# Interface mutations in a minibinder against bacterial tRNA-specific adenosine deaminase

The starting design was a 90-residue helical minibinder modelled against bacterial tRNA-specific adenosine deaminase, with its second and fourth helices lying across helices near the two ends of the target chain. All structures and binding effects were computed; none of the binders was made or assayed.

Target sequence: MISANQQRIDAGYMAQALELAKRAGESDEVPVGALVVLSGQVLGVGYNRCIIDHDPCGHAEVLALQAAAKKLQSSRLDGATLYVTLEPCLMCCGALLQARVARLVFGAREPRTGGVVSIHEALRLHGVDHHIAVTEGVAADEAALMMQLFFQRRR

Starting design: HEEREELEEEFTELLEMARIVAEEKGEGEIEPKVIAFLNVIMMSDNPELVREFLRRLRDFLERLEAGDVDDPEEELREIRADFMEAVRRQ

A model of the two together, with the target as the first chain:
Amino acid sequence: MISANQQRIDAGYMAQALELAKRAGESDEVPVGALVVLSGQVLGVGYNRCIIDHDPCGHAEVLALQAAAKKLQSSRLDGATLYVTLEPCLMCCGALLQARVARLVFGAREPRTGGVVSIHEALRLHGVDHHIAVTEGVAADEAALMMQLFFQRRR
Amino acid sequence: HEEREELEEEFTELLEMARIVAEEKGEGEIEPKVIAFLNVIMMSDNPELVREFLRRLRDFLERLEAGDVDDPEEELREIRADFMEAVRRQ
């Protein structure tokens, strides 16, 4: 259970993540946005760029983690929270564990590829030696609707 | 082109209005929800739909500033539901 103050903080960062998701959608990328926060400061942002960069790993989460790691000059992001508009896939769950973030906040579930609660529980696999606290559903309706609008115009 | 630019200007104005109203009225919990929804509206490529719902949010924010909104979270939820229905019908 998270406090009302933390809920307000999370909603603020998720609104920023949705702004990044909108930028991805405007570039004809799947509209997913992410940001990494440590000690109340945004250390890195990312939005989906798989098509533009010809990068099968160019997910918002990976790009945000890389930007934050470069800013801290460290491969570890101890204590950081990653905010992302859509449930991370299996690849991104691995990236979160590798970066050793403390907390994940996500918006909408992704029933086809979501690695946290939907098709896997990747953050809880046997042999994982790092715990990531998870909060889901923050701005979930908005995140899901943004995905719907994106795929409607692509039909 | 010029139509989209006008909509982007209105979007920017509404972002600023949401911030100001939240600070003046202590509505810090409603602000991120308005911002999130504004970004969703702008994802539509139907300019008539975008214009309609930016106008509804402007009316909402003006009434919120004037103290004329009984339940801001419920009203915002209703506006969002109307938008979702309009998107479904197009």

On binder helix 2, P32, I35 and N39 followed the target's A11, A15, E19 and K22, while A36 and V40 faced its E142, and M43 reached into a largely nonpolar patch around its M146. On helix 4, R80 formed salt bridges with target D141 and E142, and F83, M84 and V87 covered target L145 and L149. All mutations were in the binder.

## Design 1: K33Y, N39Y, V40H, M43W

Four helix 2 residues became aromatic. K33 had grazed target E142, N39 had met target E19 and K22, and V40 target E142 and L145. M43 had lain among target K22, G25, P31, M146, L149 and F150.

In the predictions, these mutations appeared to compromise binding severely, and the starting sequence remained the working design. No reliable pose emerged, possibly because the rings together crowded the helix away from the target.

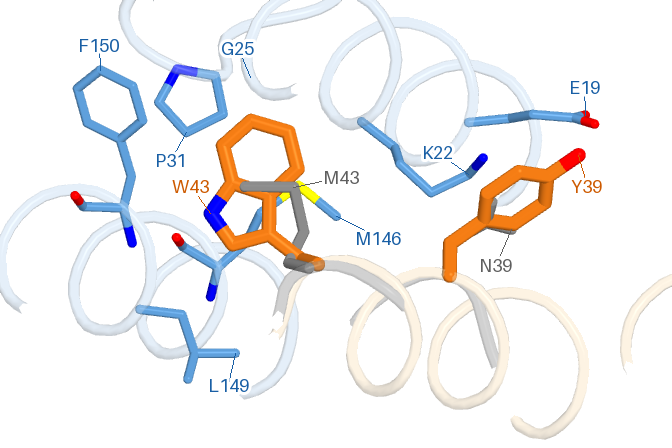
M43W and N39Y laid onto the earlier pose near target E19, K22 and M146, with old side chains gray, new ones orange and target residues blue. Dashes in these pictures mark polar contacts in a single prediction; the text follows the consensus of the predictions, so the two can differ.

## Design 2: A36V, F37L, R80H

These positions converged on target E142: A36 rested against it, F37 brushed it, and R80 paired with both it and target D141.

The variant was predicted to bind far worse and was dropped. Its placement was uncertain, but histidine, short and mostly uncharged, would probably not sustain the salt bridges, and a branched valine may have lacked room.

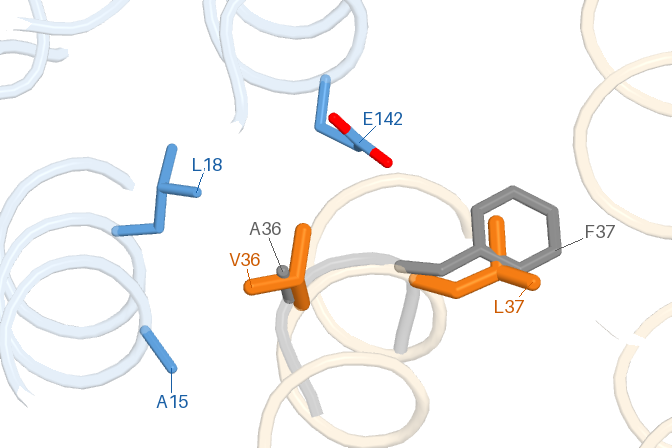
A36V and F37L with target A15, L18 and E142.

## Design 3: F37L, N39V, A81Q

F37 had lightly touched target E142, N39 had lain against target E19 and K22, and A81 had no lasting target contact.

With these mutations present, the binder's hold was expected to tighten, and this became the working design. V39 added contact with target L18, whereas L37 stayed marginal and Q81 unengaged. Binder E8 gained a salt bridge to target K22, binder M42 also reached that lysine, and V40 reached target M146, although M84 left target L145. A nonpolar valine beside leucine plausibly helped, but its effect was not isolated.

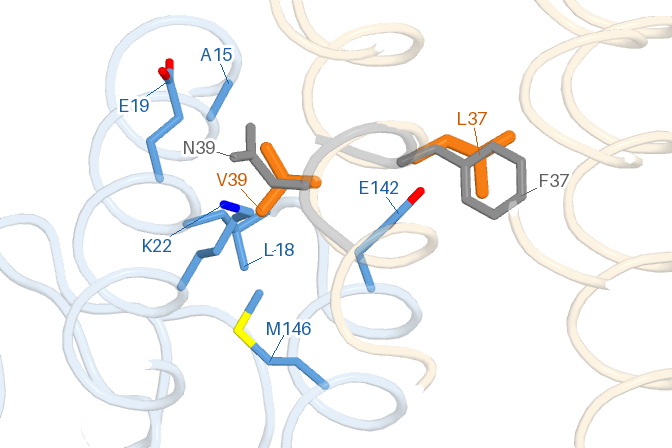
N39V and F37L with target L18, E19, K22 and E142.

## Design 4: P32N, M43K, V87L

P32 had sat against target A11 and G12, M43 against target K22, P31, M146 and L149, and V87 against target L145 and L149.

On computational assessment, the set seemed to hurt binding badly and was discarded. No dependable complex was obtained. Lysine at binder position 43 would put charge in a nonpolar patch beside the target's own K22, one possible cause.

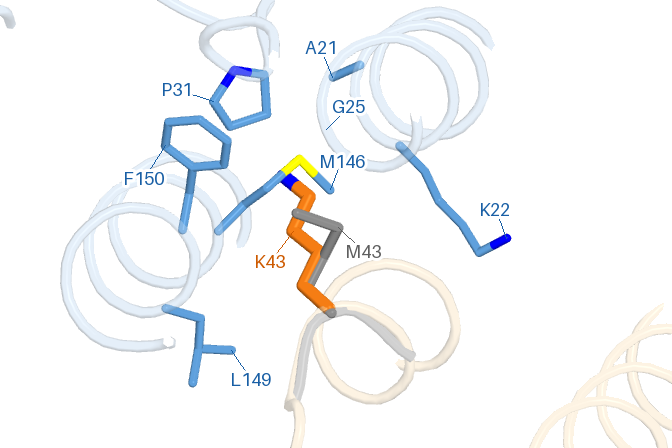
M43K laid onto the earlier pose among target K22, P31, M146 and L149.

## Design 5: E8K, A36F, R80Q

E8 had paired with target K22 while lying near the like-charged target E26. A36 had contacted target E142, and R80 had bridged target D141 and E142.

According to the modelling, these mutations greatly weakened binding, and they were not kept. The binder could not be placed with confidence. Removing complementary charges at both sites may have compounded crowding by the phenylalanine.

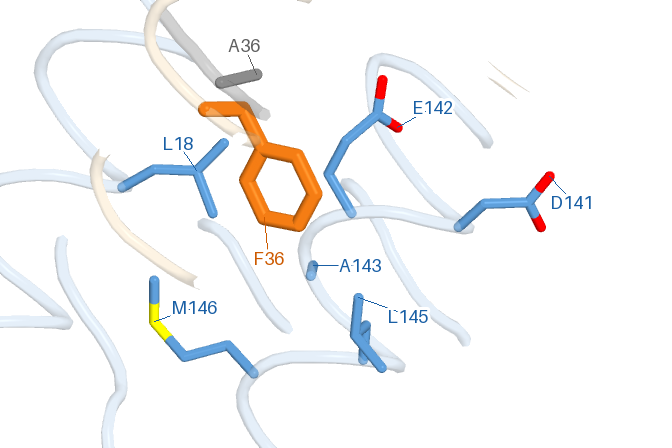
A36F with target L18, E142, L145 and M146.

## Design 6: I20R, I35H, A36S, D45S

I35 had contacted target A15 and E19, A36 target E142, and loop residue D45 target R153. I20 had no persistent partner on the target.

This variant was predicted to bind better and became the working design. H35 preserved the isoleucine's contacts and added a hydrogen bond to target E19. S36 stayed against target E142, while R20 and S45 made no steady target contact. M84 regained target L145 and the V87 backbone hydrogen-bonded to target Q152, although binder F11, E29 and P32 lost contact with target K22, R8 and G12, respectively. The new hydrogen bonds may have outweighed those losses.

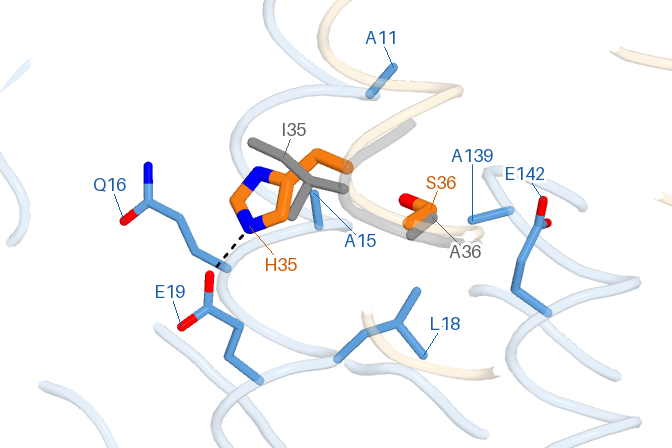
I35H and A36S with target A15, E19 and E142.

## Design 7: E29A, H35A, R80Y

E29 had skimmed target A4 and R8, H35 had touched target A15 and hydrogen-bonded to target E19, and R80 had paired with target D141 and E142.

With these substitutions, the modelled hold loosened sharply, so the working design stood. A29 and A35 made only faint contact. Y80 lay against target D141 and L145 and hydrogen-bonded to the former's backbone, but the salt bridges were gone, as was the bond from V87 to target Q152. Tyrosine's packing apparently could not offset the lost polar interactions.

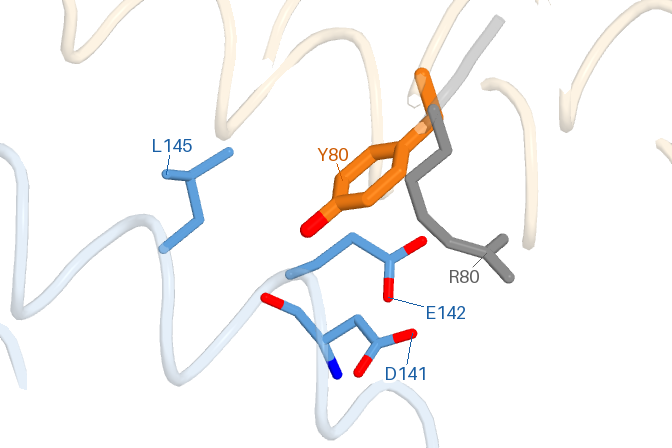
R80Y with target D141, E142 and L145.

## Design 8: V39I, M43A, R56K

V39 had contacted target L18, E19 and K22, and M43 target K22 and M146. R56, on helix 3, lay outside the interface.

The set seemed neutral for predicted binding and was not adopted. I39 additionally reached target A15, A43 only brushed its surroundings, and E8 lost its salt bridge to target K22. The long methionine appeared dispensable, although gains and losses may have cancelled.

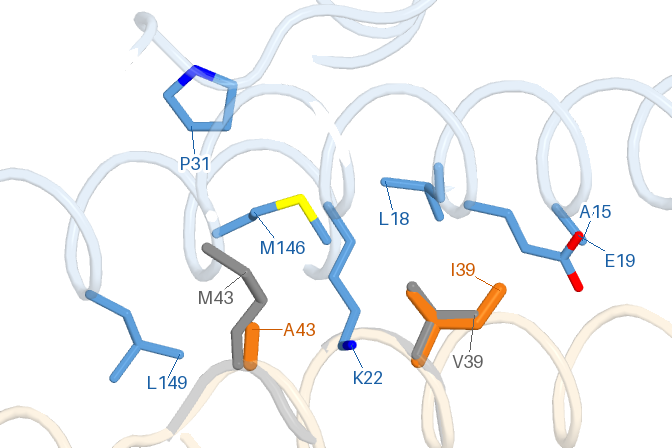
V39I and M43A with target A15, L18, K22 and M146.

## Design 9: H35I, M43I, R88I

H35 had engaged target A15 and E19, M43 had rested on target K22 and M146, and R88 had just reached target Q148.

The calculations indicated a large loss of binding, and the variant was rejected. It yielded no trustworthy pose. Restoring I35 removed a hydrogen-bonding group, but earlier designs had docked with that residue, so a poor fit of branched I43 may have contributed.

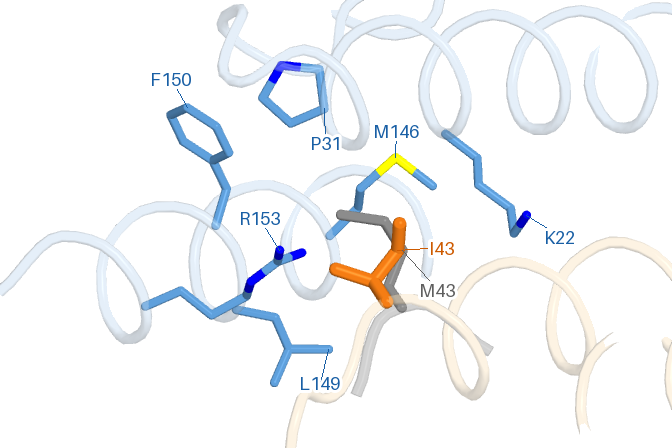
M43I with target K22, M146, L149 and R153.

## Design 10: V39T, L64F, R80K, M84I

V39 had lain against target L18, E19 and K22, R80 had bridged target D141 and E142, and M84 had covered target D141 and L145. L64 had no regular target contact.

The variant was predicted to bind about as well, and the working design was retained. T39 and I84 kept their predecessors' partners, K80 kept the salt bridges, and F64 remained uninvolved. Threonine's valine-like shape and lysine's positive charge probably conserved what mattered.

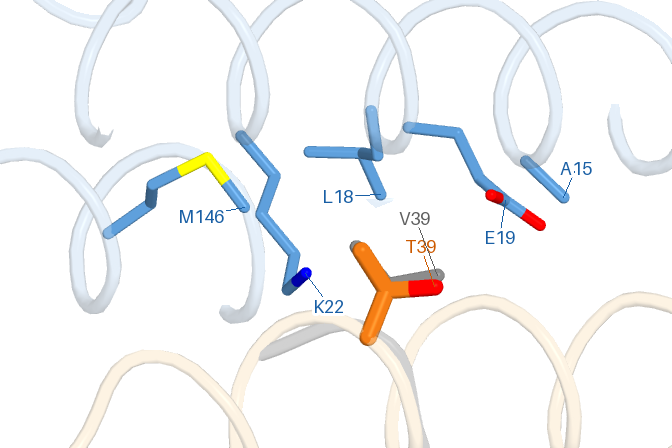
V39T with target L18, E19 and K22.

## Design 11: V39F, M43F, E78R

V39 and M43 had flanked target K22, with the valine also touching target L18 and E19, and the methionine target M146. E78 had not steadily engaged the target.

With these mutations in place, the computed hold became much looser, and they were abandoned. F43 spread across the patch around target P31, M146 and F150, but F39 lost target L18 and E8 lost its salt bridge. The rings may have disturbed the fit around target K22 despite the broader contact.

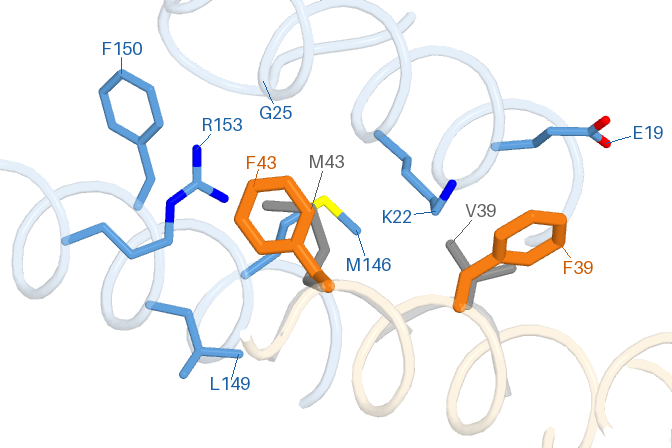
M43F and V39F with target E19, K22, M146 and F150.

## Design 12: H35N, L37I, V87A

H35 had met target A15 and E19, and L37 had grazed target E142. V87 had covered target L145 and L149, its backbone bonded to target Q152.

In the model, the combination seemed to hurt binding greatly and was set aside. N35 no longer bonded to target E19, I37 remained peripheral, and A87 kept only glancing contacts. Shortening side chains on both binding helices probably cost more than a new bond from the M43 backbone to target R153 returned.

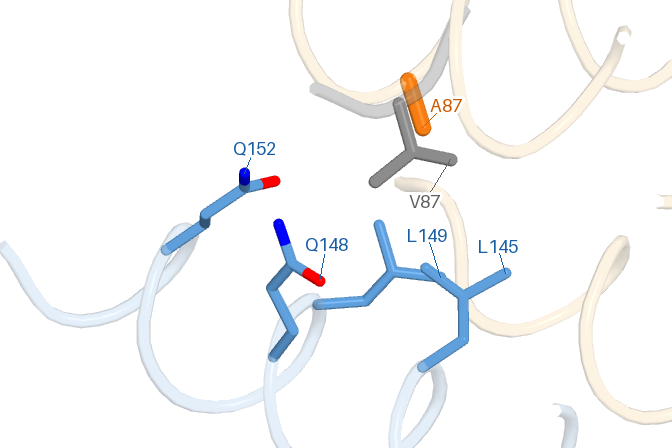
V87A with target L145, Q148, L149 and Q152.

## Design 13: G28L, M43A, R80K

G28 had lain just within reach of target R8, M43 against target K22 and M146, and R80 opposite target D141 and E142.

By the calculations, these mutations appeared to boost binding, and they entered the working design. A43 kept the methionine's partners and formed a backbone hydrogen bond to target R153, while binder S44 gained target L149. K80 retained the salt bridges and settled against target D141; L28 remained marginal. Alanine may have let the helix end approach more closely. However, M43A and R80K had each appeared in neutral sets, so neither could be credited alone.

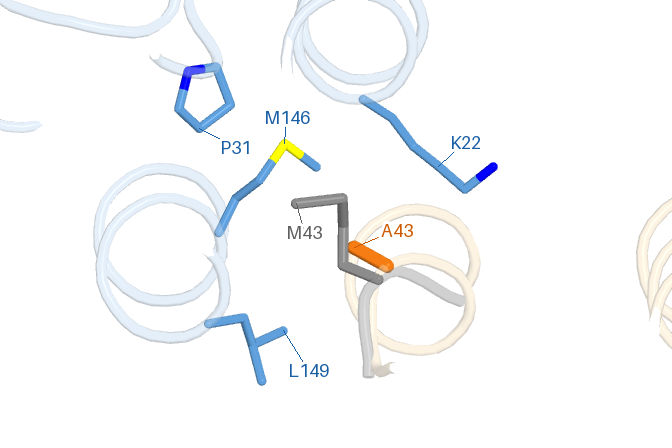
M43A with target K22, P31, M146 and L149.

## Design 14: E29Q, P32I, V39A, F83I

E29 had brushed target A4 and R8, and P32 had rested on target A11. V39 had contacted target L18, E19 and K22, and F83 target L145.

The variant was predicted to bind much worse and was not carried forward. Q29 and I32 gained contact around target R8, but A39 lost target K22 and I83 scarcely reached target L145. Added contact at the edge apparently did not compensate for thinner central packing.

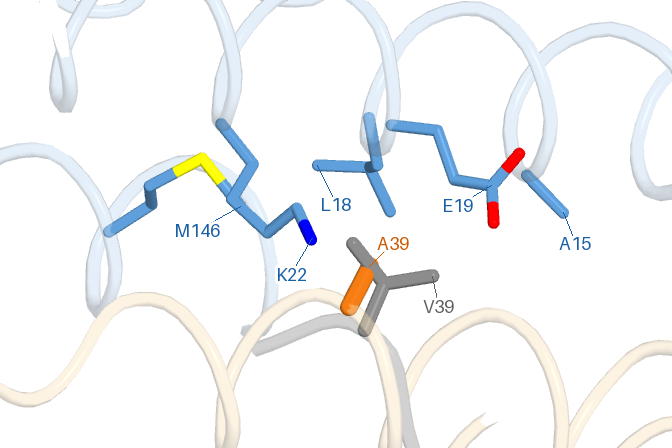
V39A with target L18, E19 and K22.

## Design 15: E2R, E78A, M84I

M84 had lain against target D141 and L145, while E2 and E78 had no stable target contacts.

Computationally, the mutations seemed to leave binding about unchanged, and they were not retained. I84 kept the same partners, and R2 and A78 stayed off the interface. As in design 10, isoleucine seemed an adequate nonpolar substitute at position 84.

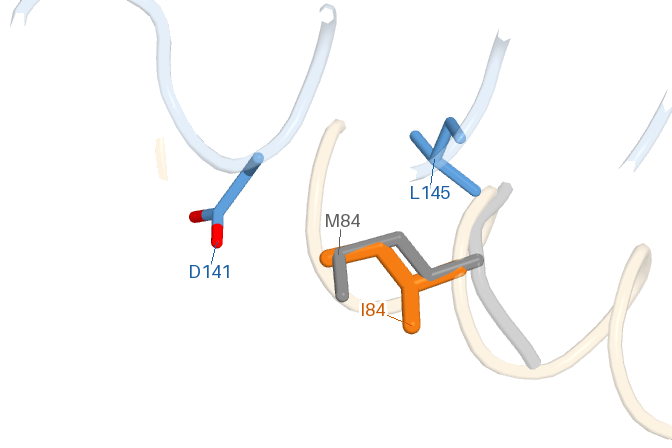
M84I with target D141 and L145.

## Final design and target preferences

Design 13 was the best overall, with a confidently modelled interface and far better predicted binding than the start. It carried I20R, G28L, I35H, A36S, F37L, N39V, M43A, D45S, R80K and A81Q.

Final sequence: HEEREELEEEFTELLEMARRVAEEKGELEIEPKVHSLLVVIMASSNPELVREFLRRLRDFLERLEAGDVDDPEEELREIKQDFMEAVRRQ

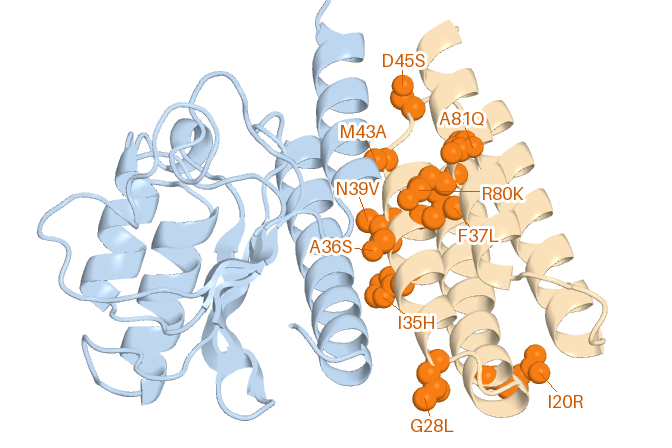
The final complex, with the target pale blue, the binder pale orange and side chains that differ from the start as orange spheres.

On binder helix 2, the predictions favored histidine at 35 to hydrogen-bond with target E19, a small residue at 36 against target E142, and valine or a similarly branched residue at 39 beside target L18 and K22. V40 and a small A43 covered target M146, while E8 on helix 1 paired with target K22. On helix 4, they favored lysine or arginine at 80 opposite target D141 and E142, with substantial nonpolar side chains at 83, 84 and 87 over target L145 and L149.

The predictions disfavored sets that removed the positive charge at 80, put bulky residues at 36, introduced aromatic rings at 39 or 43, placed lysine or isoleucine at 43, or shortened the side chains at 35, 39, 83 or 87. Because mutations always came in groups, these preferences for individual positions remained inferences.